# Side chain by side chain: a minibinder for an HK97 gp10 family phage protein

The target, an HK97 gp10 family phage protein from Alphaproteobacteria: MRLIINLNDQAFNAFRTKLAALAEQGPQIMASALNAGGDALRNATVVAETAQTGLTRDTIDRAQHATPASPGRLTYVIQAHGGNVRLKFFGAREGGGGVTAHPWNRSTFYQGAFITSGRPGARAVSPKLNGQVYVNIQGRKWGGKIKQERSGLFIPTEMTKGATAQAFESQSQVVLNGVMTRLAAMMP

The starting binder, 86 residues long: MSKEDWTRYLDVDLTISDEAWEEFRDFLLESVERVDEFKEEEKEEGIISAEKRQELMDEIMPVVILHFNKLEDSYSMVLTFYEREN

A model of the two together, with the target as the first chain:
Amino acid sequence: MRLIINLNDQAFNAFRTKLAALAEQGPQIMASALNAGGDALRNATVVAETAQTGLTRDTIDRAQHATPASPGRLTYVIQAHGGNVRLKFFGAREGGGGVTAHPWNRSTFYQGAFITSGRPGARAVSPKLNGQVYVNIQGRKWGGKIKQERSGLFIPTEMTKGATAQAFESQSQVVLNGVMTRLAAMMP
Amino acid sequence: MSKEDWTRYLDVDLTISDEAWEEFRDFLLESVERVDEFKEEEKEEGIISAEKRQELMDEIMPVVILHFNKLEDSYSMVLTFYEREN
Repeated sequence: MRLIINLNDQAFNAFRTKLAALAEQGPQIMASALNAGGDALRNATVVAETAQTGLTRDTIDRAQHATPASPGRLTYVIQAHGGNVRLKFFGAREGGGGVTAHPWNRSTFYQGAFITSGRPGARAVSPKLNGQVYVNIQGRKWGGKIKQERSGLFIPTEMTKGATAQAFESQSQVVLNGVMTRLAAMMP
Repeated sequence: MSKEDWTRYLDVDLTISDEAWEEFRDFLLESVERVDEFKEEEKEEGIISAEKRQELMDEIMPVVILHFNKLEDSYSMVLTFYEREN
């Protein structure tokens, strides 16, 4: 009886102590939970988006900027940004009267596009074009107006699609479980 | 440059609102008071029950819910807390 009372008294007092501590230190504990869950969420979605797009991990990582939660602001934020990604970033190679590149890891031929400049038979990579992929908007093989050829891939838009969207949804549950685990540590 | 090529954005927020935290803190403080009142009752009765202590601890466990909202330009994940239903 005495031992049973002592064990129950210790657990009950530990529970009370944990409740009081969480009330006092809650913002710090919650910010820590949000940051752990948020970082895991971000890492999983960066991996998924890298595989989904065919871009490098570093490119995706730079495009997804995280701001951590703090005790004064219990919000973890990821801000993603990006325009229409240029074909240069998808392994673009000139040949066969056009350019082949791999947006979404799919080989795609862009007829009439070019990386090199100059007359037929003397074409070379031009420093002025900086290795970018261009197309003549007037349909000419040389001369006239040109514009950069783009993939149609936007980093933020891809985050709402395919495996990346699925990673956000599944990792949101992992975030919830992480918070619940930290709260459950208060309970015997 | 065409509008179709312009930079796009997606915001992802994982949040515990000030209101959710304030409600949760109040629940914790009330729970501390409930534990203290329970201990005073034990002293008056002169009886300590492990079963009744465990019942109290089980009642105080919160329920955590994540609200996930997907919009065109944002994901919003809001965590909130509820008292456990009997």

In the starting model, the binder's first strand paired with the target's edge strand, forming backbone hydrogen bonds along the stretch from Leu74 to Gly82. The binder's two helices covered a largely hydrophobic surface, including target Phe12, Phe15, Leu19, Leu176 and Met187, with salt bridges to target Asp9 and Arg16 alongside.

All structures and binding changes described here were computed, and none was measured in the lab. Each round tested one replacement in the baseline, the best design up to that point.

## 1. Glu4→Asp

Binder Glu4, in the N-terminal loop, only grazed target Phe154. In simulations of the complex, the Glu4→Asp variant was predicted to bind about as favorably as the baseline, which stayed in place. The aspartate brushed target Asn84 and Phe154. Shortening so peripheral a side chain, with its charge intact, probably changed little.

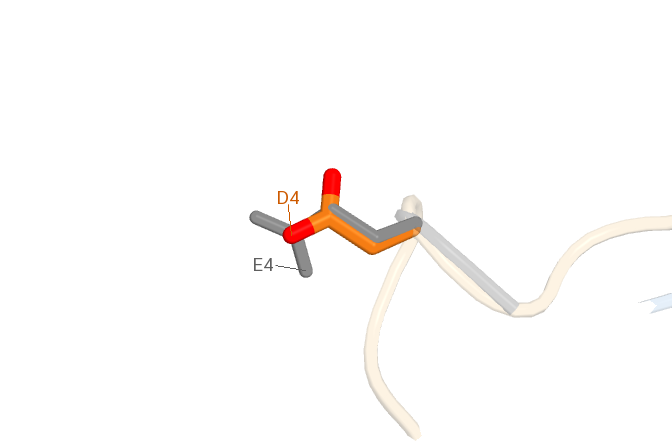
Glu4→Asp, with no target residue near enough to draw; close-ups show the old side chain in gray, the new in orange and target residues in blue. Here and below, any dashes link polar atoms that lie close in one sampled model; the text follows the consensus of the predictions, so the two can differ.

## 2. Arg53→Gln

Arg53, in the binder's second helix, lay against target Asn8 and Phe12 and formed a salt bridge with Asp9. The Arg53→Gln variant was predicted to keep its affinity and was not adopted. Glutamine touched target Phe15 instead, while binder Ile48 picked up target Leu7 and Phe12. These nonpolar contacts may have offset the lost ion pair.

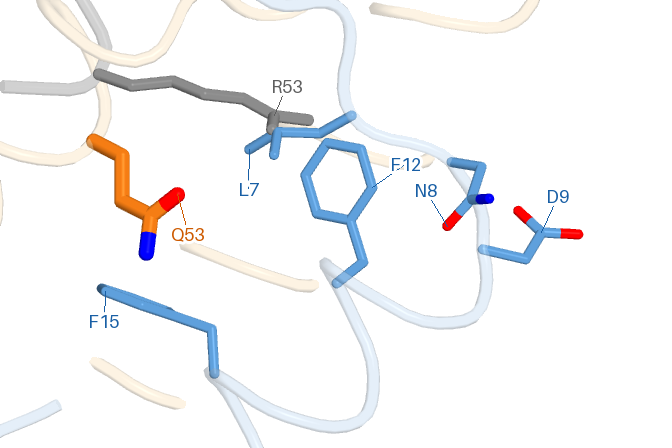
Arg53→Gln beside target Leu7, Asn8, Asp9, Phe12 and Phe15.

## 3. Val35→Gly

Val35, in the binder's first helix, nestled among target Phe12, Phe15 and Arg16. Swapped into the baseline, Val35→Gly severely impaired predicted binding and was discarded. The variant could not be placed reliably on the target. Glycine offers no side chain and favors a flexible backbone, so it may have both emptied this spot and loosened the helix.

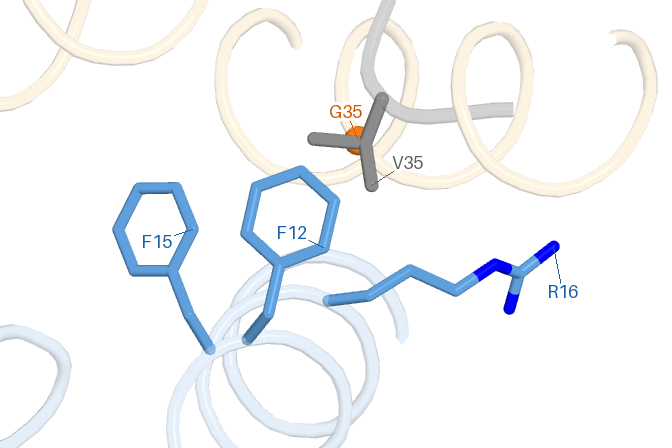
Val35→Gly, overlaid on the earlier design's pose, with target Phe12, Phe15 and Arg16.

## 4. Val35→Ala

The same binder valine, against target Phe12, Phe15 and Arg16, was next replaced with alanine. The variant was computed to bind about as favorably as the baseline, so valine stayed. Alanine retained only the Phe12 contact. Valine's full bulk was evidently dispensable, which suggests that glycine lacked either a minimal nonpolar contact or alanine's strong preference for a helix.

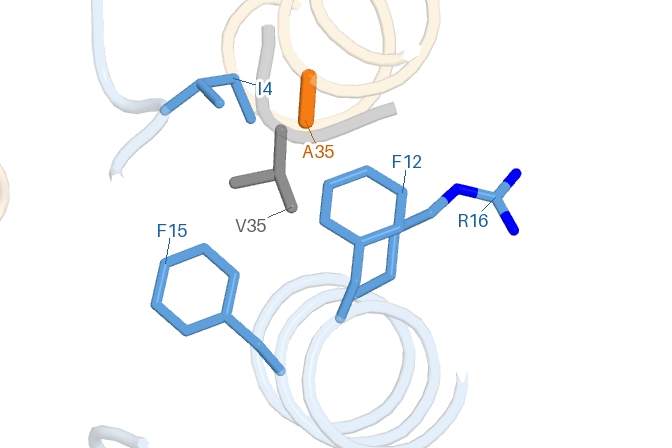
Val35→Ala with target Ile4, Phe12, Phe15 and Arg16.

## 5. Thr7→Asn

Thr7, early in the binder's first strand, rested on target Gly82. The Thr7→Asn variant kept its predicted affinity and was not carried forward. Asparagine preserved that contact and added a hydrogen bond to the backbone of target Gly83. Such a bond may gain little if it merely replaces one with water.

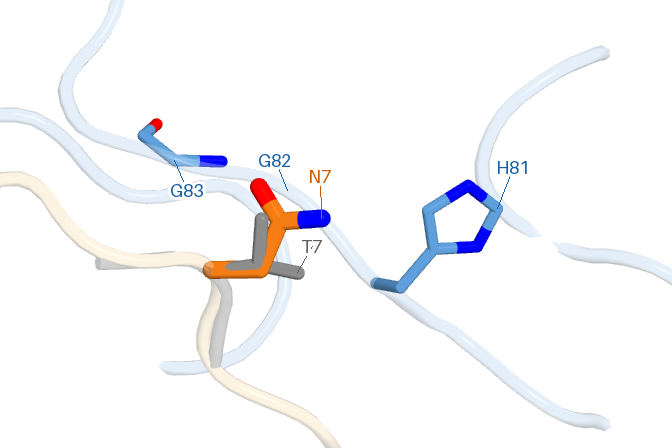
Thr7→Asn beside target His81, Gly82 and Gly83.

## 6. Leu56→Gln

Leu56, in the binder's second helix, leaned on target Phe12. Introducing Leu56→Gln made no real difference to modelled binding, and the baseline stood. Glutamine found no persistent partner on the target. Several other binder residues surrounded Phe12, perhaps making this leucine redundant.

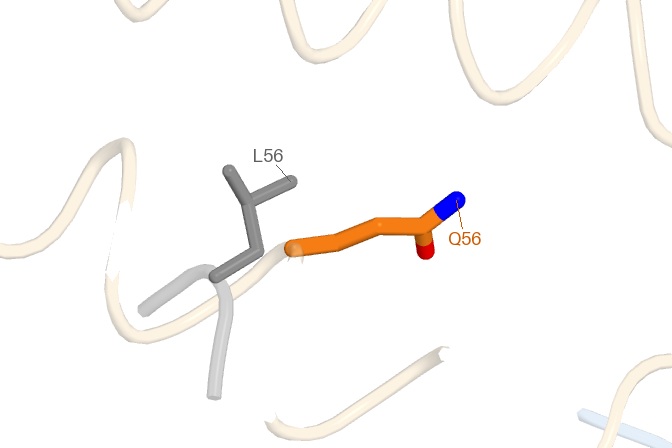
Leu56→Gln, with the old binder overlaid on the new pose and no target residue near enough to draw.

## 7. Leu29→Ile

Leu29, in the binder's first helix, contacted target Ala23. In simulations, the Leu29→Ile variant was predicted to bind about as favorably as the baseline, and leucine was retained. Isoleucine only skimmed Ala23, and binder Arg25 lost its contact there too. Close packing at these positions seemed to contribute little.

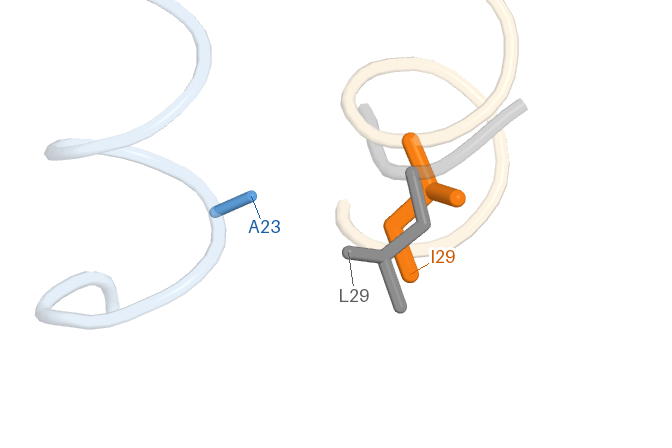
Leu29→Ile opposite target Ala23.

## 8. Asp5→Glu

Asp5, in the binder's N-terminal loop, made hydrogen bonds with target Asn84, including one between backbones, and a salt bridge with Arg150. The Asp5→Glu variant was predicted to hold its affinity and was set aside. Glutamate lost all these interactions and merely brushed target Phe154. Polar contacts from a presumably mobile terminus were probably worth less than they appeared.

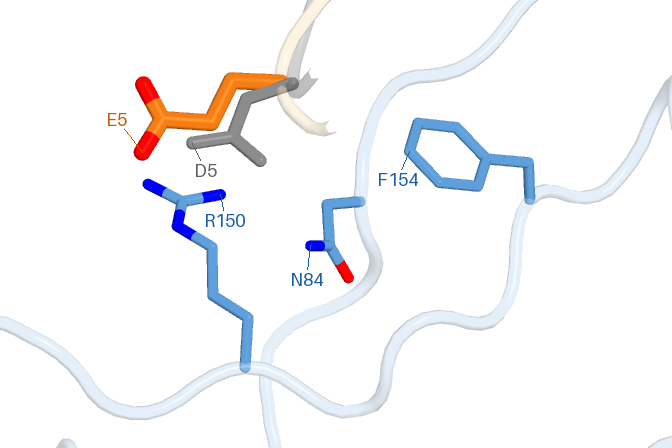
Asp5→Glu with target Asn84, Arg150 and Phe154.

## 9. Ile65→Asn

Ile65, in the binder's second helix, made only glancing contact with target Leu176. Swapped in, Ile65→Asn boosted predicted binding, and this variant became the baseline.

Asparagine had no lasting contact with the target, but packing shifted elsewhere. Binder Ile16, Trp21 and Met61 gained target Val179, Met30 and Phe15, respectively, while binder Val12, Leu14 and Phe24 lost Ile78, Leu34 and Leu183. Removing a poorly used hydrophobic group may have let the binder settle differently, though the contacts did not establish a cause.

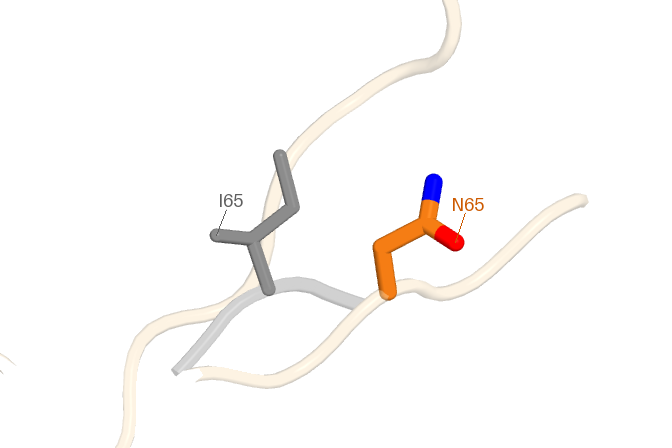
Ile65→Asn, with the old binder overlaid on the new pose and no target residue near enough to draw.

## 10. Phe38→Val

Phe38, in the binder's first helix, sat against target Phe12. The Phe38→Val variant was predicted to bind more favorably than the baseline and replaced it, carrying Asn65 along.

Valine still reached Phe12. Elsewhere, binder Phe68 gained target Leu183, while binder Pro62 lost Leu19, Met187 and Pro188, suggesting that the second helix had moved. The smaller side chain may have eased crowding around Phe12 while keeping it covered.

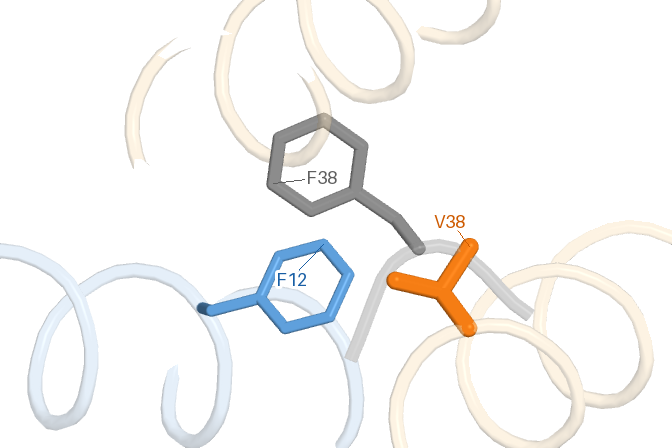
Phe38→Val against target Phe12.

## 11. Asp11→Leu

Asp11, in the binder's pairing strand, lightly touched target Ile78 and Gln79. The Asp11→Leu variant suffered a large loss of predicted affinity and was dropped.

Leucine only grazed target Val77 and Ile78, and the modest contact changes elsewhere did not explain so large an effect. Side chains alternate sides along a strand, so position 11 should face away from the hydrophobic anchors at binder Leu10 and Val12. A leucine there may have blurred the pattern that specifies how the strand lies.

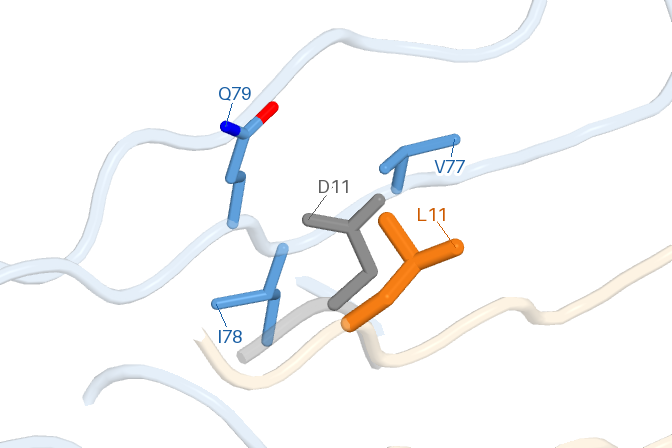
Asp11→Leu beside target Val77, Ile78 and Gln79.

## 12. Glu72→Arg

Glu72, near the end of the binder's second helix, touched target Met180. Placed in the baseline, Glu72→Arg improved modelled binding and was kept alongside Val38 and Asn65.

Arginine lay across both target Leu176 and Met180, without forming a salt bridge. Broader coverage of this nonpolar patch was a plausible reason, as was removing a carboxylate from beside it.

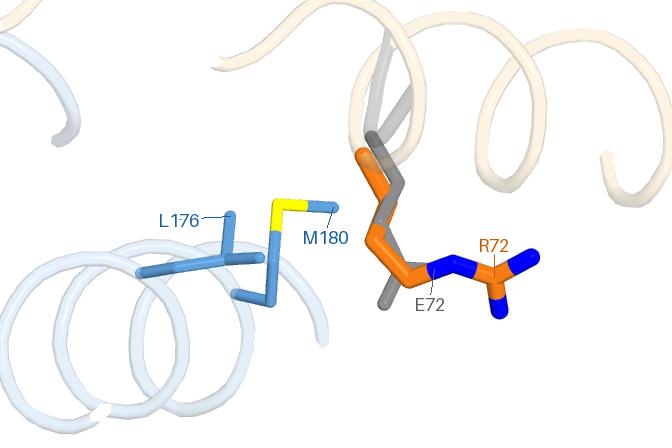
Glu72→Arg with target Leu176 and Met180.

## 13. Arg72→His

The binder's new Arg72, spanning target Leu176 and Met180, was exchanged for histidine. In simulations, this variant was predicted to bind about as favorably as the baseline, so arginine stayed. Histidine reached both residues as well. Since it is usually mostly uncharged, the earlier gain probably owed more to coverage, or to losing the acid, than to positive charge.

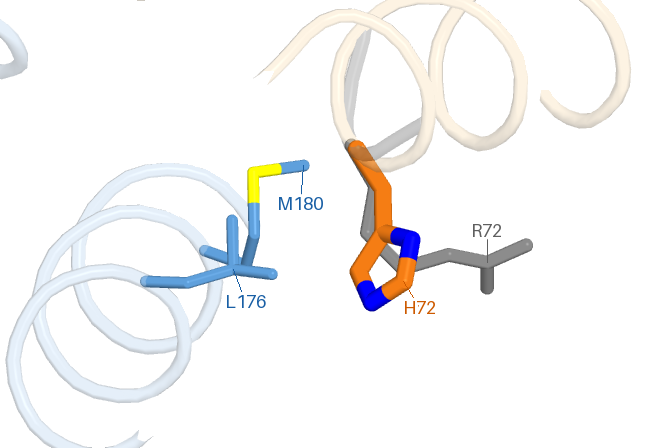
Arg72→His with target Leu176 and Met180.

## 14. Tyr75→Phe

Tyr75, in the loop after the binder's second helix, by now hydrogen-bonded to the side chain and backbone of target Ser172 and contacted Val175 and Leu176. The Tyr75→Phe variant kept its predicted affinity and was not adopted. Phenylalanine lost the hydrogen bonds but still touched all three residues, implying that the hydroxyl added little to the ring's packing.

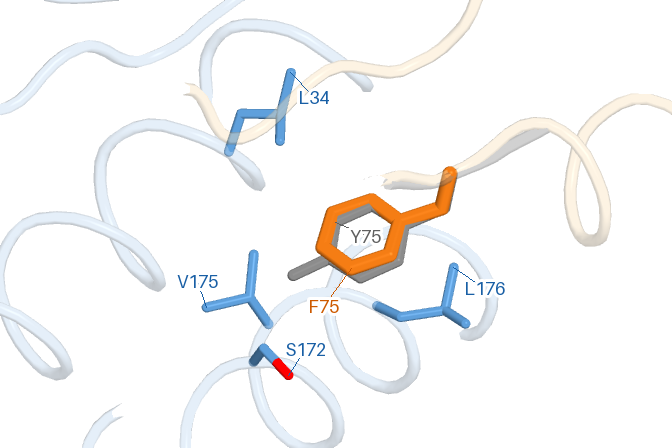
Tyr75→Phe among target Leu34, Ser172, Val175 and Leu176.

## 15. Asp18→Glu

Asp18, at the start of the binder's first helix, hydrogen-bonded to the backbone of target Leu74. Swapped in, Asp18→Glu left predicted binding essentially unaltered, and aspartate remained. Glutamate kept the bond and also rested against Leu74. Either acid could apparently do the job.

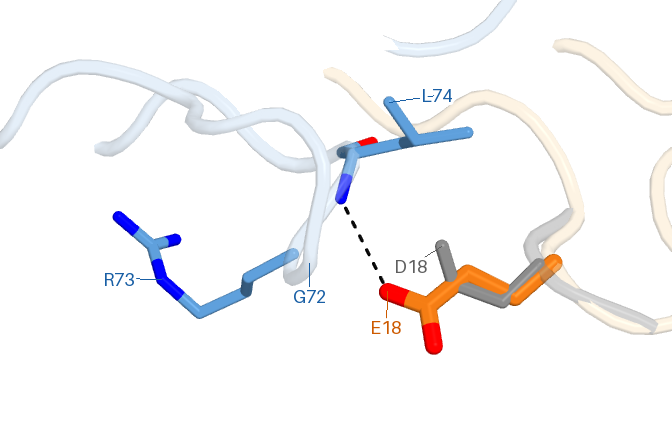
Asp18→Glu beside target Gly72, Arg73 and Leu74.

## 16. Arg53→Gln

Binder Arg53 still contacted target Asn8 and Phe12 and paired with Asp9 when Arg53→Gln was tried on the updated baseline. The variant was computed to bind about as favorably, and the baseline was retained. This time glutamine hydrogen-bonded to Asp9 and stayed on Phe12, while binder Glu42 came near the like-charged Asp9. The salt bridge thus appeared dispensable in both backgrounds.

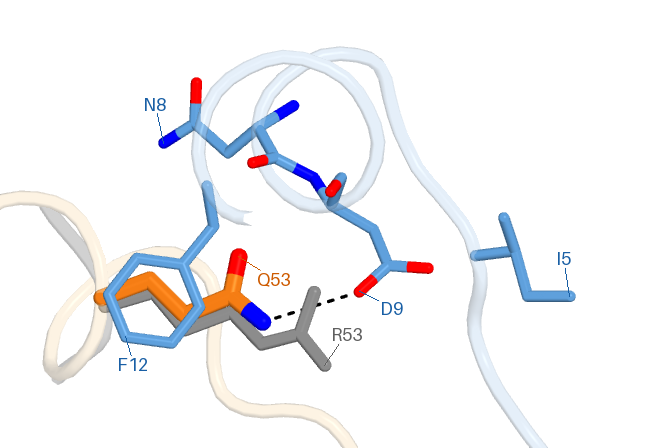
Arg53→Gln with target Ile5, Asn8, Asp9 and Phe12.

## The resulting design

The best design combined Phe38→Val, Ile65→Asn and Glu72→Arg. It was predicted to bind far better than the starting binder, with a confidently modelled interface.

Its sequence: MSKEDWTRYLDVDLTISDEAWEEFRDFLLESVERVDEVKEEEKEEGIISAEKRQELMDEIMPVVNLHFNKLRDSYSMVLTFYEREN

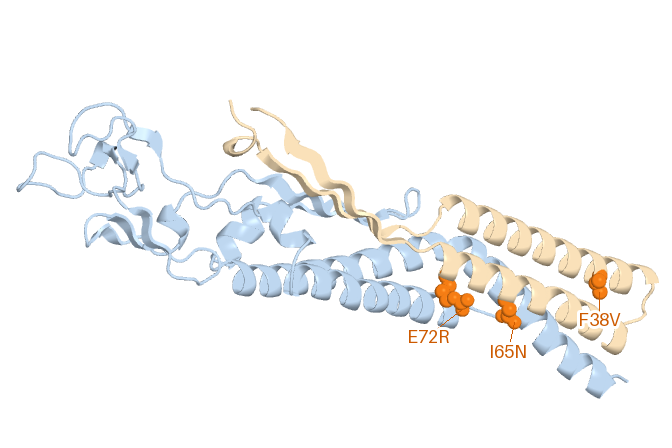
The final complex, with the target in pale blue, the binder in pale orange and the side chains that differ from the start as orange spheres.

## What this target wants

The predictions favor a binder that extends the target's sheet and covers the neighboring hydrophobic helices. Binder Arg8, Leu10, Val12, Leu14 and Ile16 supplied the backbone pairing, with the latter four also making nonpolar contacts. Binder Trp21, Leu28 and Val32 covered the target from Arg16 to Met30, Met57 and Met61 met Phe15, and Phe68 covered Met180 through Met187. These positions were never varied, so their importance rests on modelled contacts alone.

Among the tested binder positions, the predictions favor compact nonpolar residues beside target Phe12: valine or alanine at 35, and valine over phenylalanine at 38. They favor polar asparagine over isoleucine at 65, and arginine or histidine at 72 to span target Leu176 and Met180. Either tyrosine or phenylalanine served at 75.

The replacements to avoid, on these predictions, are glycine at helical position 35 and leucine in place of Asp11, even though that aspartate hardly touched the target. The hydrogen bonds and salt bridges tested at binder positions 5, 7, 53 and 75 could be gained or lost with little computed effect.